User: The target is a PTS EIIA type-1 domain-containing protein from Sneathia, possibly just one domain of it, and the binder is a nanobody.

Target: MGFFDLFKKKETNTKKVLIAPITGDVVPLDTVKDETFASKMLGDGVAIEPKESGVMLAPMDGVVDITPTLHAFTLESSDGVSILVHLGVDTVKLNGKGFEQLVESGTKVKAGDGIIKYDLAFLKENAPSVTSPVIVLESDEYKNIQKYEGQSVHAGQEKIIEIEK

Starting nanobody: QVQLVESGGGSVQPGESLRLSCQASGRILKVYGTAWYRQAPGKQRELVARIGRFGTIKYGDSAWGRFTISRDNTRNTVYLQMTSLNVEDTAVYYCNGLHLVIDEESDFLIYWGRGTQVTVSS

Predicted starting complex, target first:
């Protein structure tokens, strides 16, 4: 009993928490109207239905890479977890319209840091969907991906995914 | 169209080394991550090693301490250096990669190679 408890405490760093990057409703990834995301081809995760314009925040600490078209970013943590935050569907075709970059690619960021500003009204009028995937890349490598679906969240506040390494 | 081509497989004896290569070609804007997986007959495919866009490396349990993943960005090539090979390393080795491709209907895609056979037998 005591040995086991001590080892459990030493392994608490095997979990990684992702906080909400976008204010909205967390929905299952398979509701995304894009088969690449819905089939989990890029990895397991959730999606968020955005409720307001805002800033996409970093869900964890890491080094950020922002797409030239500003519709998505990746983060790579120092312990090797990579994620993709992708705003909407087919938003790559907007060529940066409706988005504003707030940090440079290659920047080290902390959870909650602002990455990309987005105009939800513009996106709703110009993209087929604004449902926004949050993907754990190479998710099959992990022991478990706990998803917190079916809730309303505020960017930077609630946990949406917990990764057991 | 992006293609991943593995090479460097073959037959070796226990204790020997092999270097696998995964070369990416095609209309690739950015390479976000490349991994080596393997699948032995009758077993599920498992991660061997992964290298991320910014160089963070993860090793699967079977590879730790014996295999090294590395990348040459100028050649779009990722290597798996395998040492101290044993019979249980016999498998088809696959690479995959997450790529940003700005082309038609796709922006982020994962591509898989066809695999390269590694056989370790005495």
């Amino acid at each position: 009993m005591g040995f086991f408890d001590l080892f459990k405490k030493k392994e608490t760093n095997t979990k990684k928490v992702l906080i909400a990057p976008i204010t909205g409703d967390v929905v299952p990834l398979d509701t995304v109207k894009d088969e690449t995301f819905a089939s989990k081809m890029l990895g397991d995760g959730v999606a968020i239905e955005p409720k307001e314009s805002g800033v996409m925040l970093a869900p964890m600490d890491g080094v950020v890479d922002i797409t030239p078209t500003l519709h998505a970013f990746t983060l790579e943590s120092s312990d090797g977890v990579s994620i993709l935050v992708h705003l909407g569907v087919d938003t790559v075709k907007l060529n940066g319209k409706g988005f504003e970059q707030l940090v440079e690619s290659g920047t080290k960021v902390k959870a909650g840091d602002g990455i990309i500003k987005y105009d939800l009204a513009f996106l709703k009028e110009n993209a087929p969907s604004v449902t926004s995937p949050v993907i754990v890349l190479e998710s099959d490598e992990y022991k478990n991906i706990q998803k917190y679906e079916g809730q309303s969240v505020h960017a930077g506040q609630e946990k949406i995914i917990e990764i057991e390494k | 169209q992006v293609q991943l081509v593995e090479s460097g497989g073959g037959s070796v004896q226990p204790g020997e080394s092999l270097r696998l290569s995964c070369q990416a070609s095609g209309r690739i804007l950015k390479v976000y991550g490349t991994a080596w997986y393997r699948q032995a007959p009758g077993k599920q495919r498992e991660l061997v090693a992964r290298i991320g866009r910014f160089g963070t490396i993860k090793y699967g349990d079977s590879a730790w301490g014996r295999f090294t993943i590395s990348r040459d960005n100028t050649r779009n090539t990722v290597y798996l250096q395998m040492t101290s090979l044993n019979v249980e390393d016999t498998a088809v080795y696959y690479c995959n990669g997450l790529h940003l491709v700005i082309d038609e209907e796709s922006d982020f895609l994962i591509y898989w190679g066809r695999g390269t056979q590694v056989t370790v037998s005495s």

What is the site like?

Reply: It spans strands, loops and short helical stretches. The target offers acidic D65, E76, E138 and E141, hydrophobic L42, L84, V92 and L137, and the histidines H71 and H86. Numbering runs sequentially along each chain, with no antibody scheme. All structures and binding effects here are computed estimates, not measurements.

User: In the first round, does F54N weaken or strengthen the nanobody's association with the target?

Reply: It is predicted to weaken it greatly. F54 in CDR2 rests against target V63, V64, D65, E76 and G106. With asparagine, the model finds no reliable placement for the binder, probably because a small polar amide cannot replace the ring's broad surface.

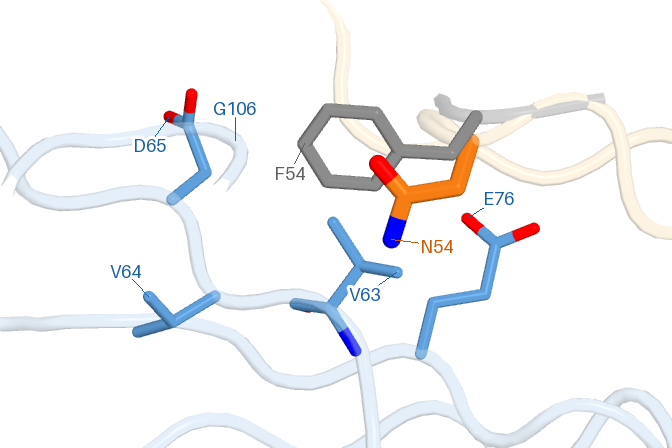
F54N laid onto the earlier pose near target V63, V64, D65, E76 and G106, with the old side chain gray, the new one orange and target residues blue. Dashes in these pictures mark polar contacts in a single prediction; the text goes by what most predictions agree on, which may be fewer bonds.

User: Comment on whether I102L/I110L favours or disfavours binding.

Reply: The prediction disfavours it. In CDR3, I102 lies against target V92 and I110 against target L42, whereas both leucines only graze the surface. Branching seems to matter for fit, though either edit could be responsible.

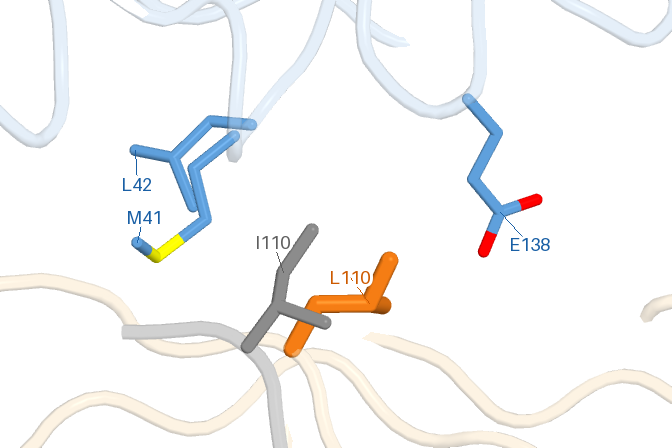
I110L beside target M41, L42 and E138.

User: What happens to binding with K30G/G52R?

Reply: Predicted binding increases, and this becomes the running best. G30 in CDR1 gives up lysine's contacts with target D65, I66 and P68. In CDR2, however, R52 forms salt bridges with target E76 and E138 and a hydrogen bond to target S82, where glycine hardly reached. Placing a cation between two acids plausibly outweighs the loss, but the edits are not separated.

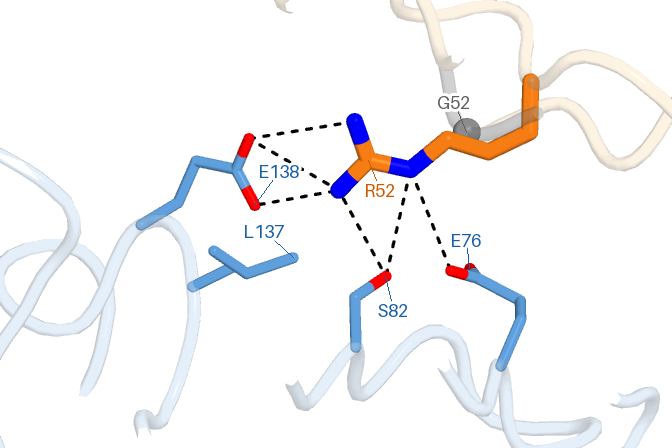
G52R among target E76, S82, L137 and E138.

User: Does R50P weaken or strengthen the association?

Reply: It weakens it sharply in the model, leaving no dependable pose. Binder R50 pairs with target E138 and E141. Proline removes that charge and may also distort the backbone at the base of CDR2.

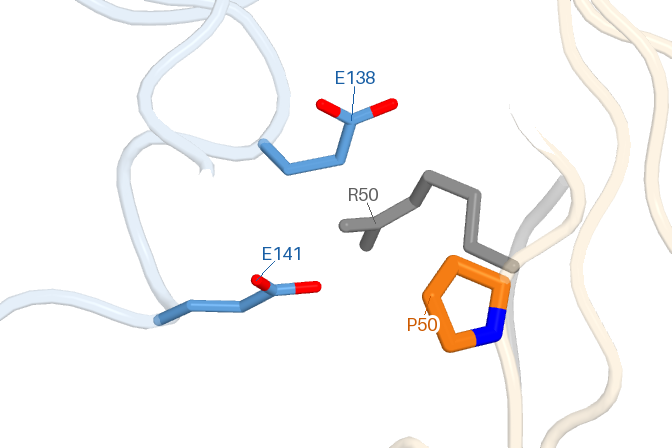
R50P laid onto the earlier pose near target E138 and E141.

User: Does R52S/F54G favour or disfavour binding?

Reply: It strongly disfavours predicted binding, and the complex cannot be placed with confidence. Serine lacks the reach and charge of R52, while glycine removes the ring lying on target D65, S105 and G106. Both losses may contribute.

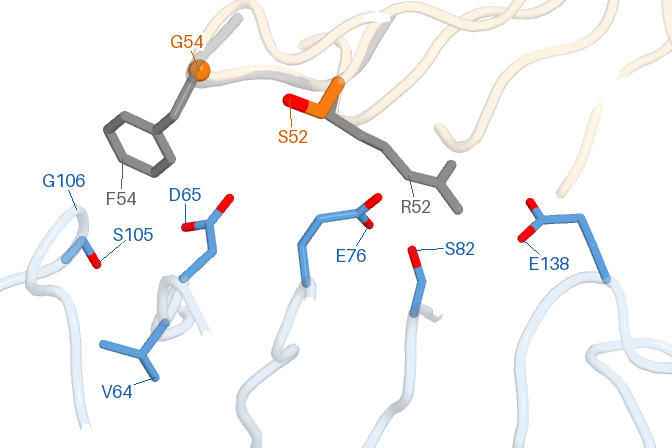
R52S/F54G laid onto the earlier pose near target D65, E76, S82, S105, G106 and E138.

User: If S106A goes in, what happens?

Reply: Binding is expected to stay put, so the running best stands. Serine and alanine at this CDR3 position both just brush target V92, suggesting the hydroxyl does little in this pose.

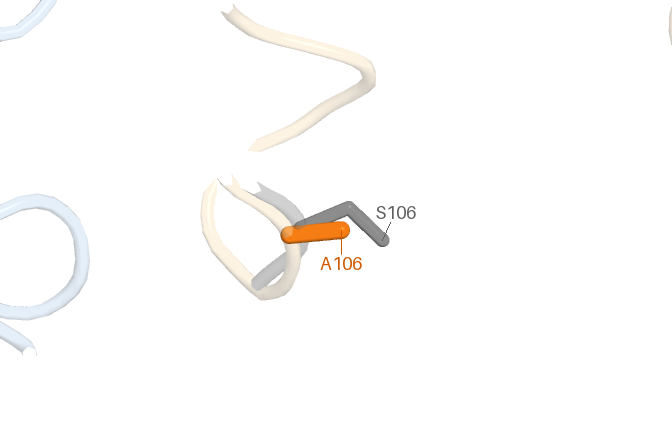
S106A, with no target residue close enough to draw.

User: Does I102V weaken or strengthen the association?

Reply: Neither, by prediction. In the running best, binder I102 leans on target P68. The shorter valine makes no lasting contact, so that touch appears dispensable.

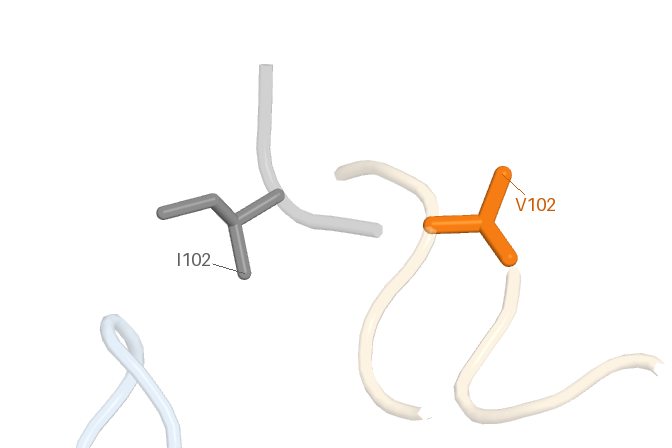
I102V, with the old binder laid onto the new pose and no target residue close enough to draw.

User: Comment on I102Y/D107Y.

Reply: It is predicted neither to favour nor to disfavour binding. Neither tyrosine settles on the target, and binder D107's hydrogen bonds to target H71 and H86 disappear. Binder L100 gains contact with target T67, which may compensate, but the contacts do not fully explain the tolerance.

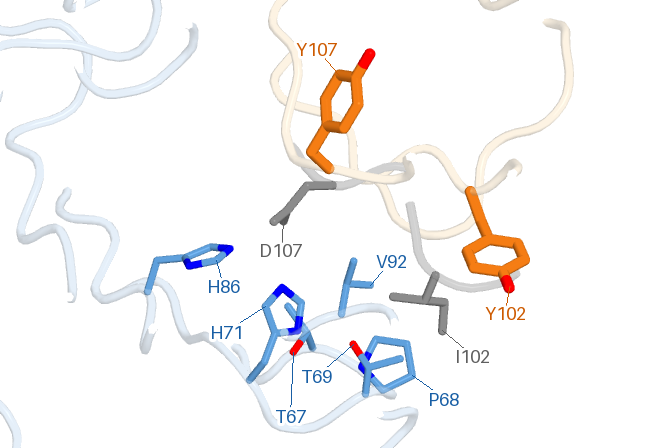
I102Y/D107Y near target P68, H71, H86 and V92.

User: What happens with Y32R/F108I?

Reply: Computed binding stays about level. In CDR1, R32 trades tyrosine's packing on target T74 and L137 for a salt bridge with target D65. In CDR3, I108 keeps target L42 and L84 but loses H86. Gains and losses may cancel.

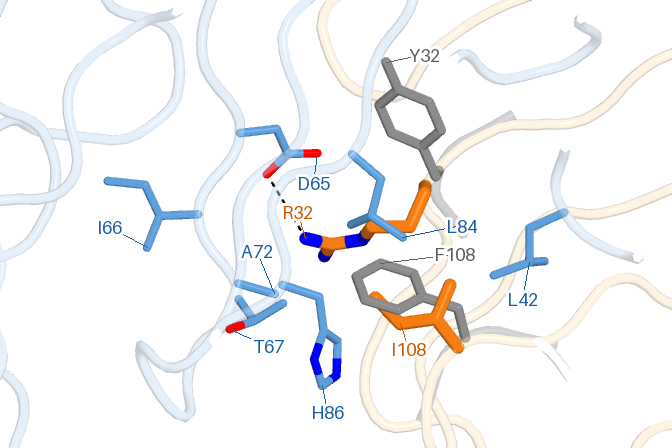
Y32R/F108I near target L42, D65, L84 and H86.

User: Does R52K weaken or strengthen the association?

Reply: It weakens the modelled association. Lysine keeps the bonds to target S82 and E138 and adds one to the target's G80 backbone, but loses the salt bridge with E76. Arginine's broad guanidinium group seems better at spanning both acids.

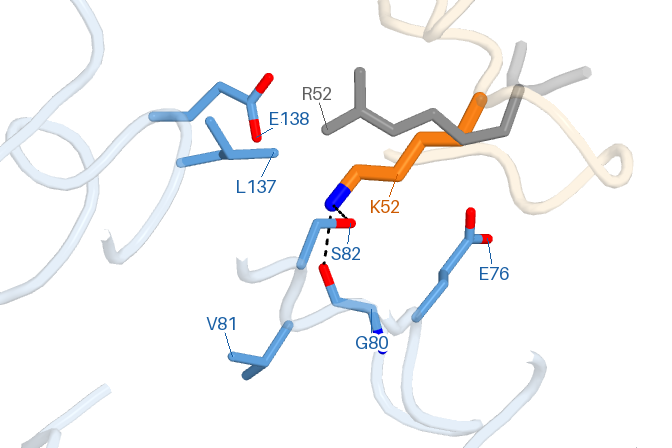
R52K among target E76, G80, S82 and E138.

User: Does F108Y favour or disfavour binding?

Reply: It does neither in the prediction. Tyrosine keeps the packing on target L42, L84 and H86, reaches F37 and hydrogen-bonds to H86. Binder R53 meanwhile loses packing on target D65. The patch apparently accepts a hydroxyl without rewarding it.

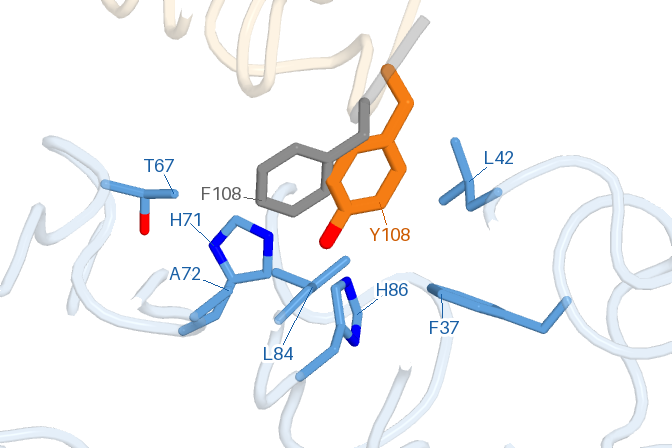
F108Y beside target F37, L42, L84 and H86.

User: What happens to binding with R50K/F54W?

Reply: Predicted binding falls steeply. K50 still pairs with target E138 and E141, though it no longer packs against E138, and W54 meets target D65, S105 and G106 as phenylalanine does. Such similar contacts do not explain the drop, and neither edit can be singled out.

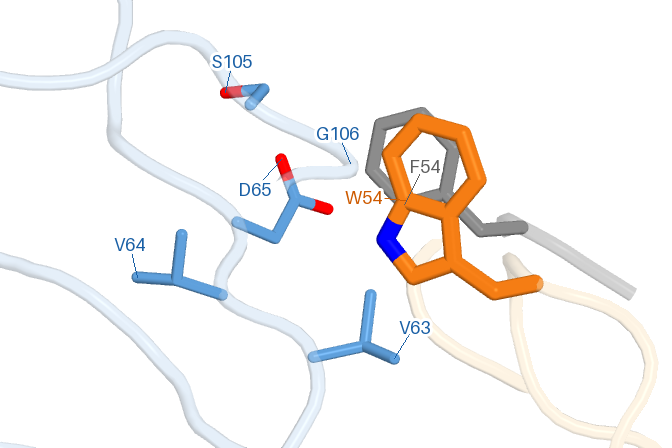
F54W beside target V63, V64, D65, S105 and G106.

User: Does R52D weaken or strengthen the association?

Reply: It is computed to weaken it severely, with no trustworthy pose remaining. Aspartate would put a negative charge near target E76 and E138, likely replacing two attractions with repulsion.

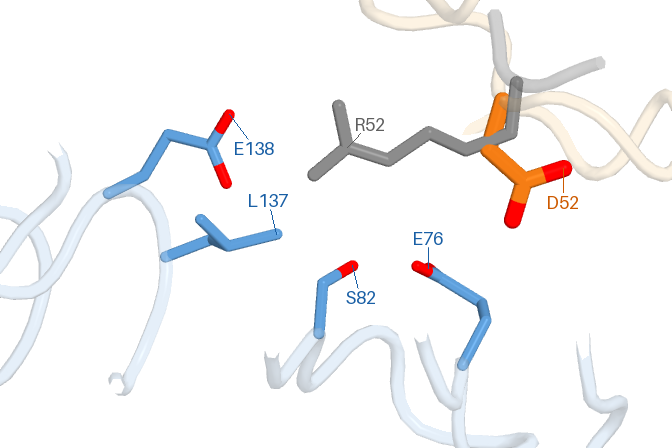
R52D laid onto the earlier pose near target E76, S82, L137 and E138.

User: Comment on R52Y.

Reply: The model strongly disfavours it. Tyrosine lies against target E76 and S82 and hydrogen-bonds to the target's G80 backbone, but both salt bridges vanish. Together with the lysine and aspartate results, this suggests that filling the space is no substitute for a well-placed positive charge.

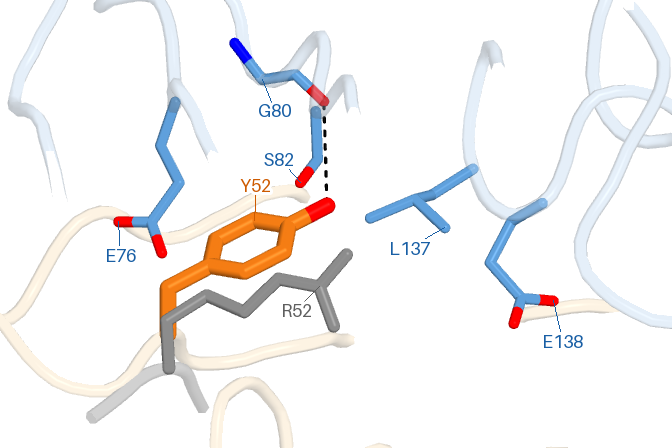
R52Y among target E76, G80, S82 and E138.

User: What happens if L109N is introduced?

Reply: Predicted binding increases, and the edit joins K30G/G52R in the running best. L109 in CDR3 has no consistent target contact, and asparagine only skims target T36, M41 and L42. The pose shifts, with binder L100 gaining target T67 and binder F108 leaving target L42. The benefit may come from reseating the loop, since the direct contacts explain little.

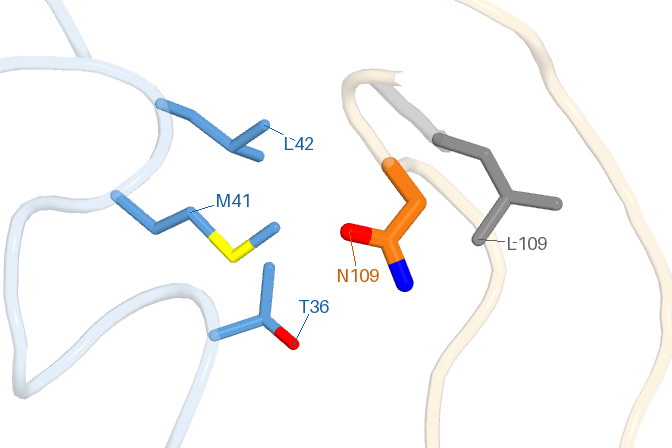
L109N near target T36, M41 and L42.

User: Does Y32F weaken or strengthen the association?

Reply: The prediction is that it weakens it. Y32 rests on target D65, whereas phenylalanine lies against target T74 and L137. The pose moves, and binder F108 swaps target T67 for L42. A polar tip may suit the neighbourhood of that acid, which also fits the tolerance of arginine in Y32R/F108I.

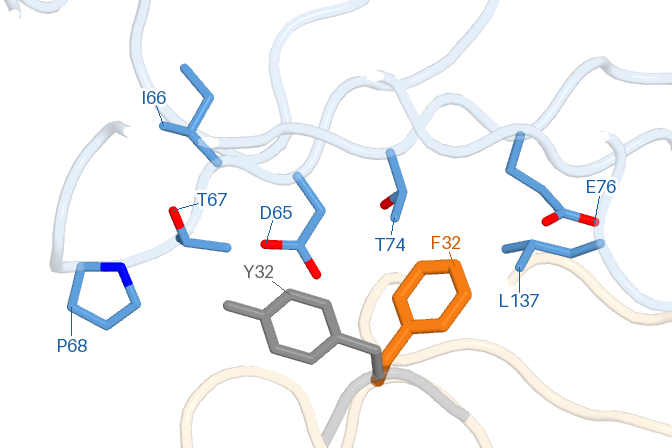
Y32F near target D65, T74 and L137.

User: Does R53S favour or disfavour binding?

Reply: It favours predicted binding and is carried into the running best. This CDR2 residue exchanges a salt bridge with target D65 for a hydrogen bond to it, and binder L100 replaces binder D107 in packing against target H71. A compact donor may fit here with less crowding than a long cation.

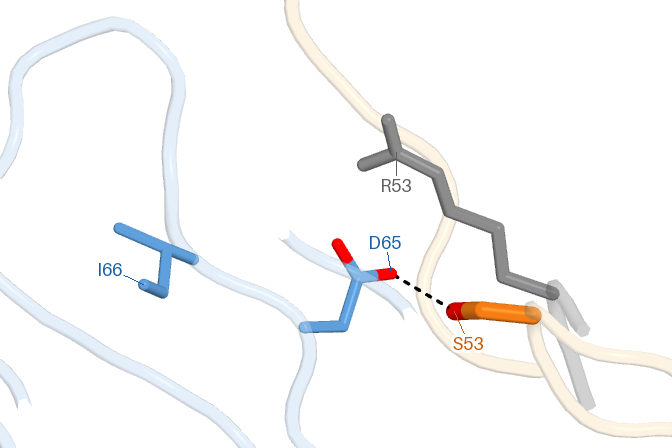
R53S beside target D65 and I66.

User: Which design is best overall?

Reply: The one carrying K30G/G52R/R53S/L109N. Its predicted binding is far better than the start's, and its modelled interface is confident. In that complex, binder N109 hydrogen-bonds to target T36, and binder S106 to target D34.

Final nanobody: QVQLVESGGGSVQPGESLRLSCQASGRILGVYGTAWYRQAPGKQRELVARIRSFGTIKYGDSAWGRFTISRDNTRNTVYLQMTSLNVEDTAVYYCNGLHLVIDEESDFNIYWGRGTQVTVSS

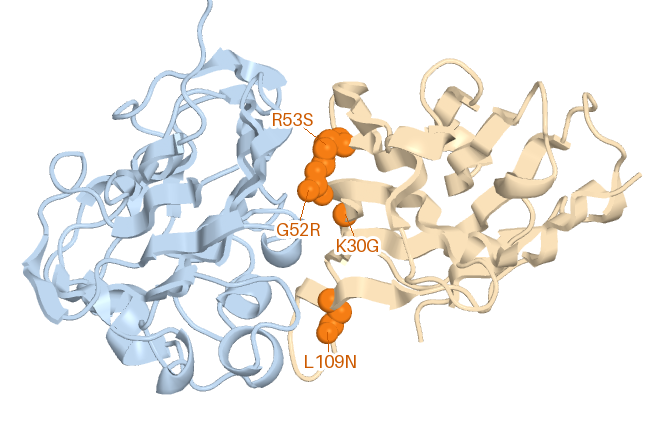
The final complex, with the target pale blue, the binder pale orange and side chains differing from the start as orange spheres.

User: What does this target want from a binder?

Reply: The predictions favour a CDR2 that complements the target's acids. Binder R52 belongs by target E76, S82 and E138, and binder R50 by target E138 and E141, with binder K58 also pairing with E141. Binder F54 supplies a flat hydrophobic face over target V63, D65, S105 and G106. At target D65, they favour tyrosine at binder position 32 and a small hydrogen-bonding serine at 53, so not every acid needs an opposing charge.

In CDR3, they favour polar asparagine at 109, with a hydrophobic residue at 108 against target L84 and I110 against target L42. Binder positions 102, 106 and 107 look more forgiving in the backgrounds tried.

The predictions argue against lysine, tyrosine or aspartate at 52, proline at 50, asparagine at 54 and phenylalanine at 32. They also disfavour R52S/F54G, R50K/F54W and I102L/I110L, the latter two showing that conservative-looking swaps can be costly.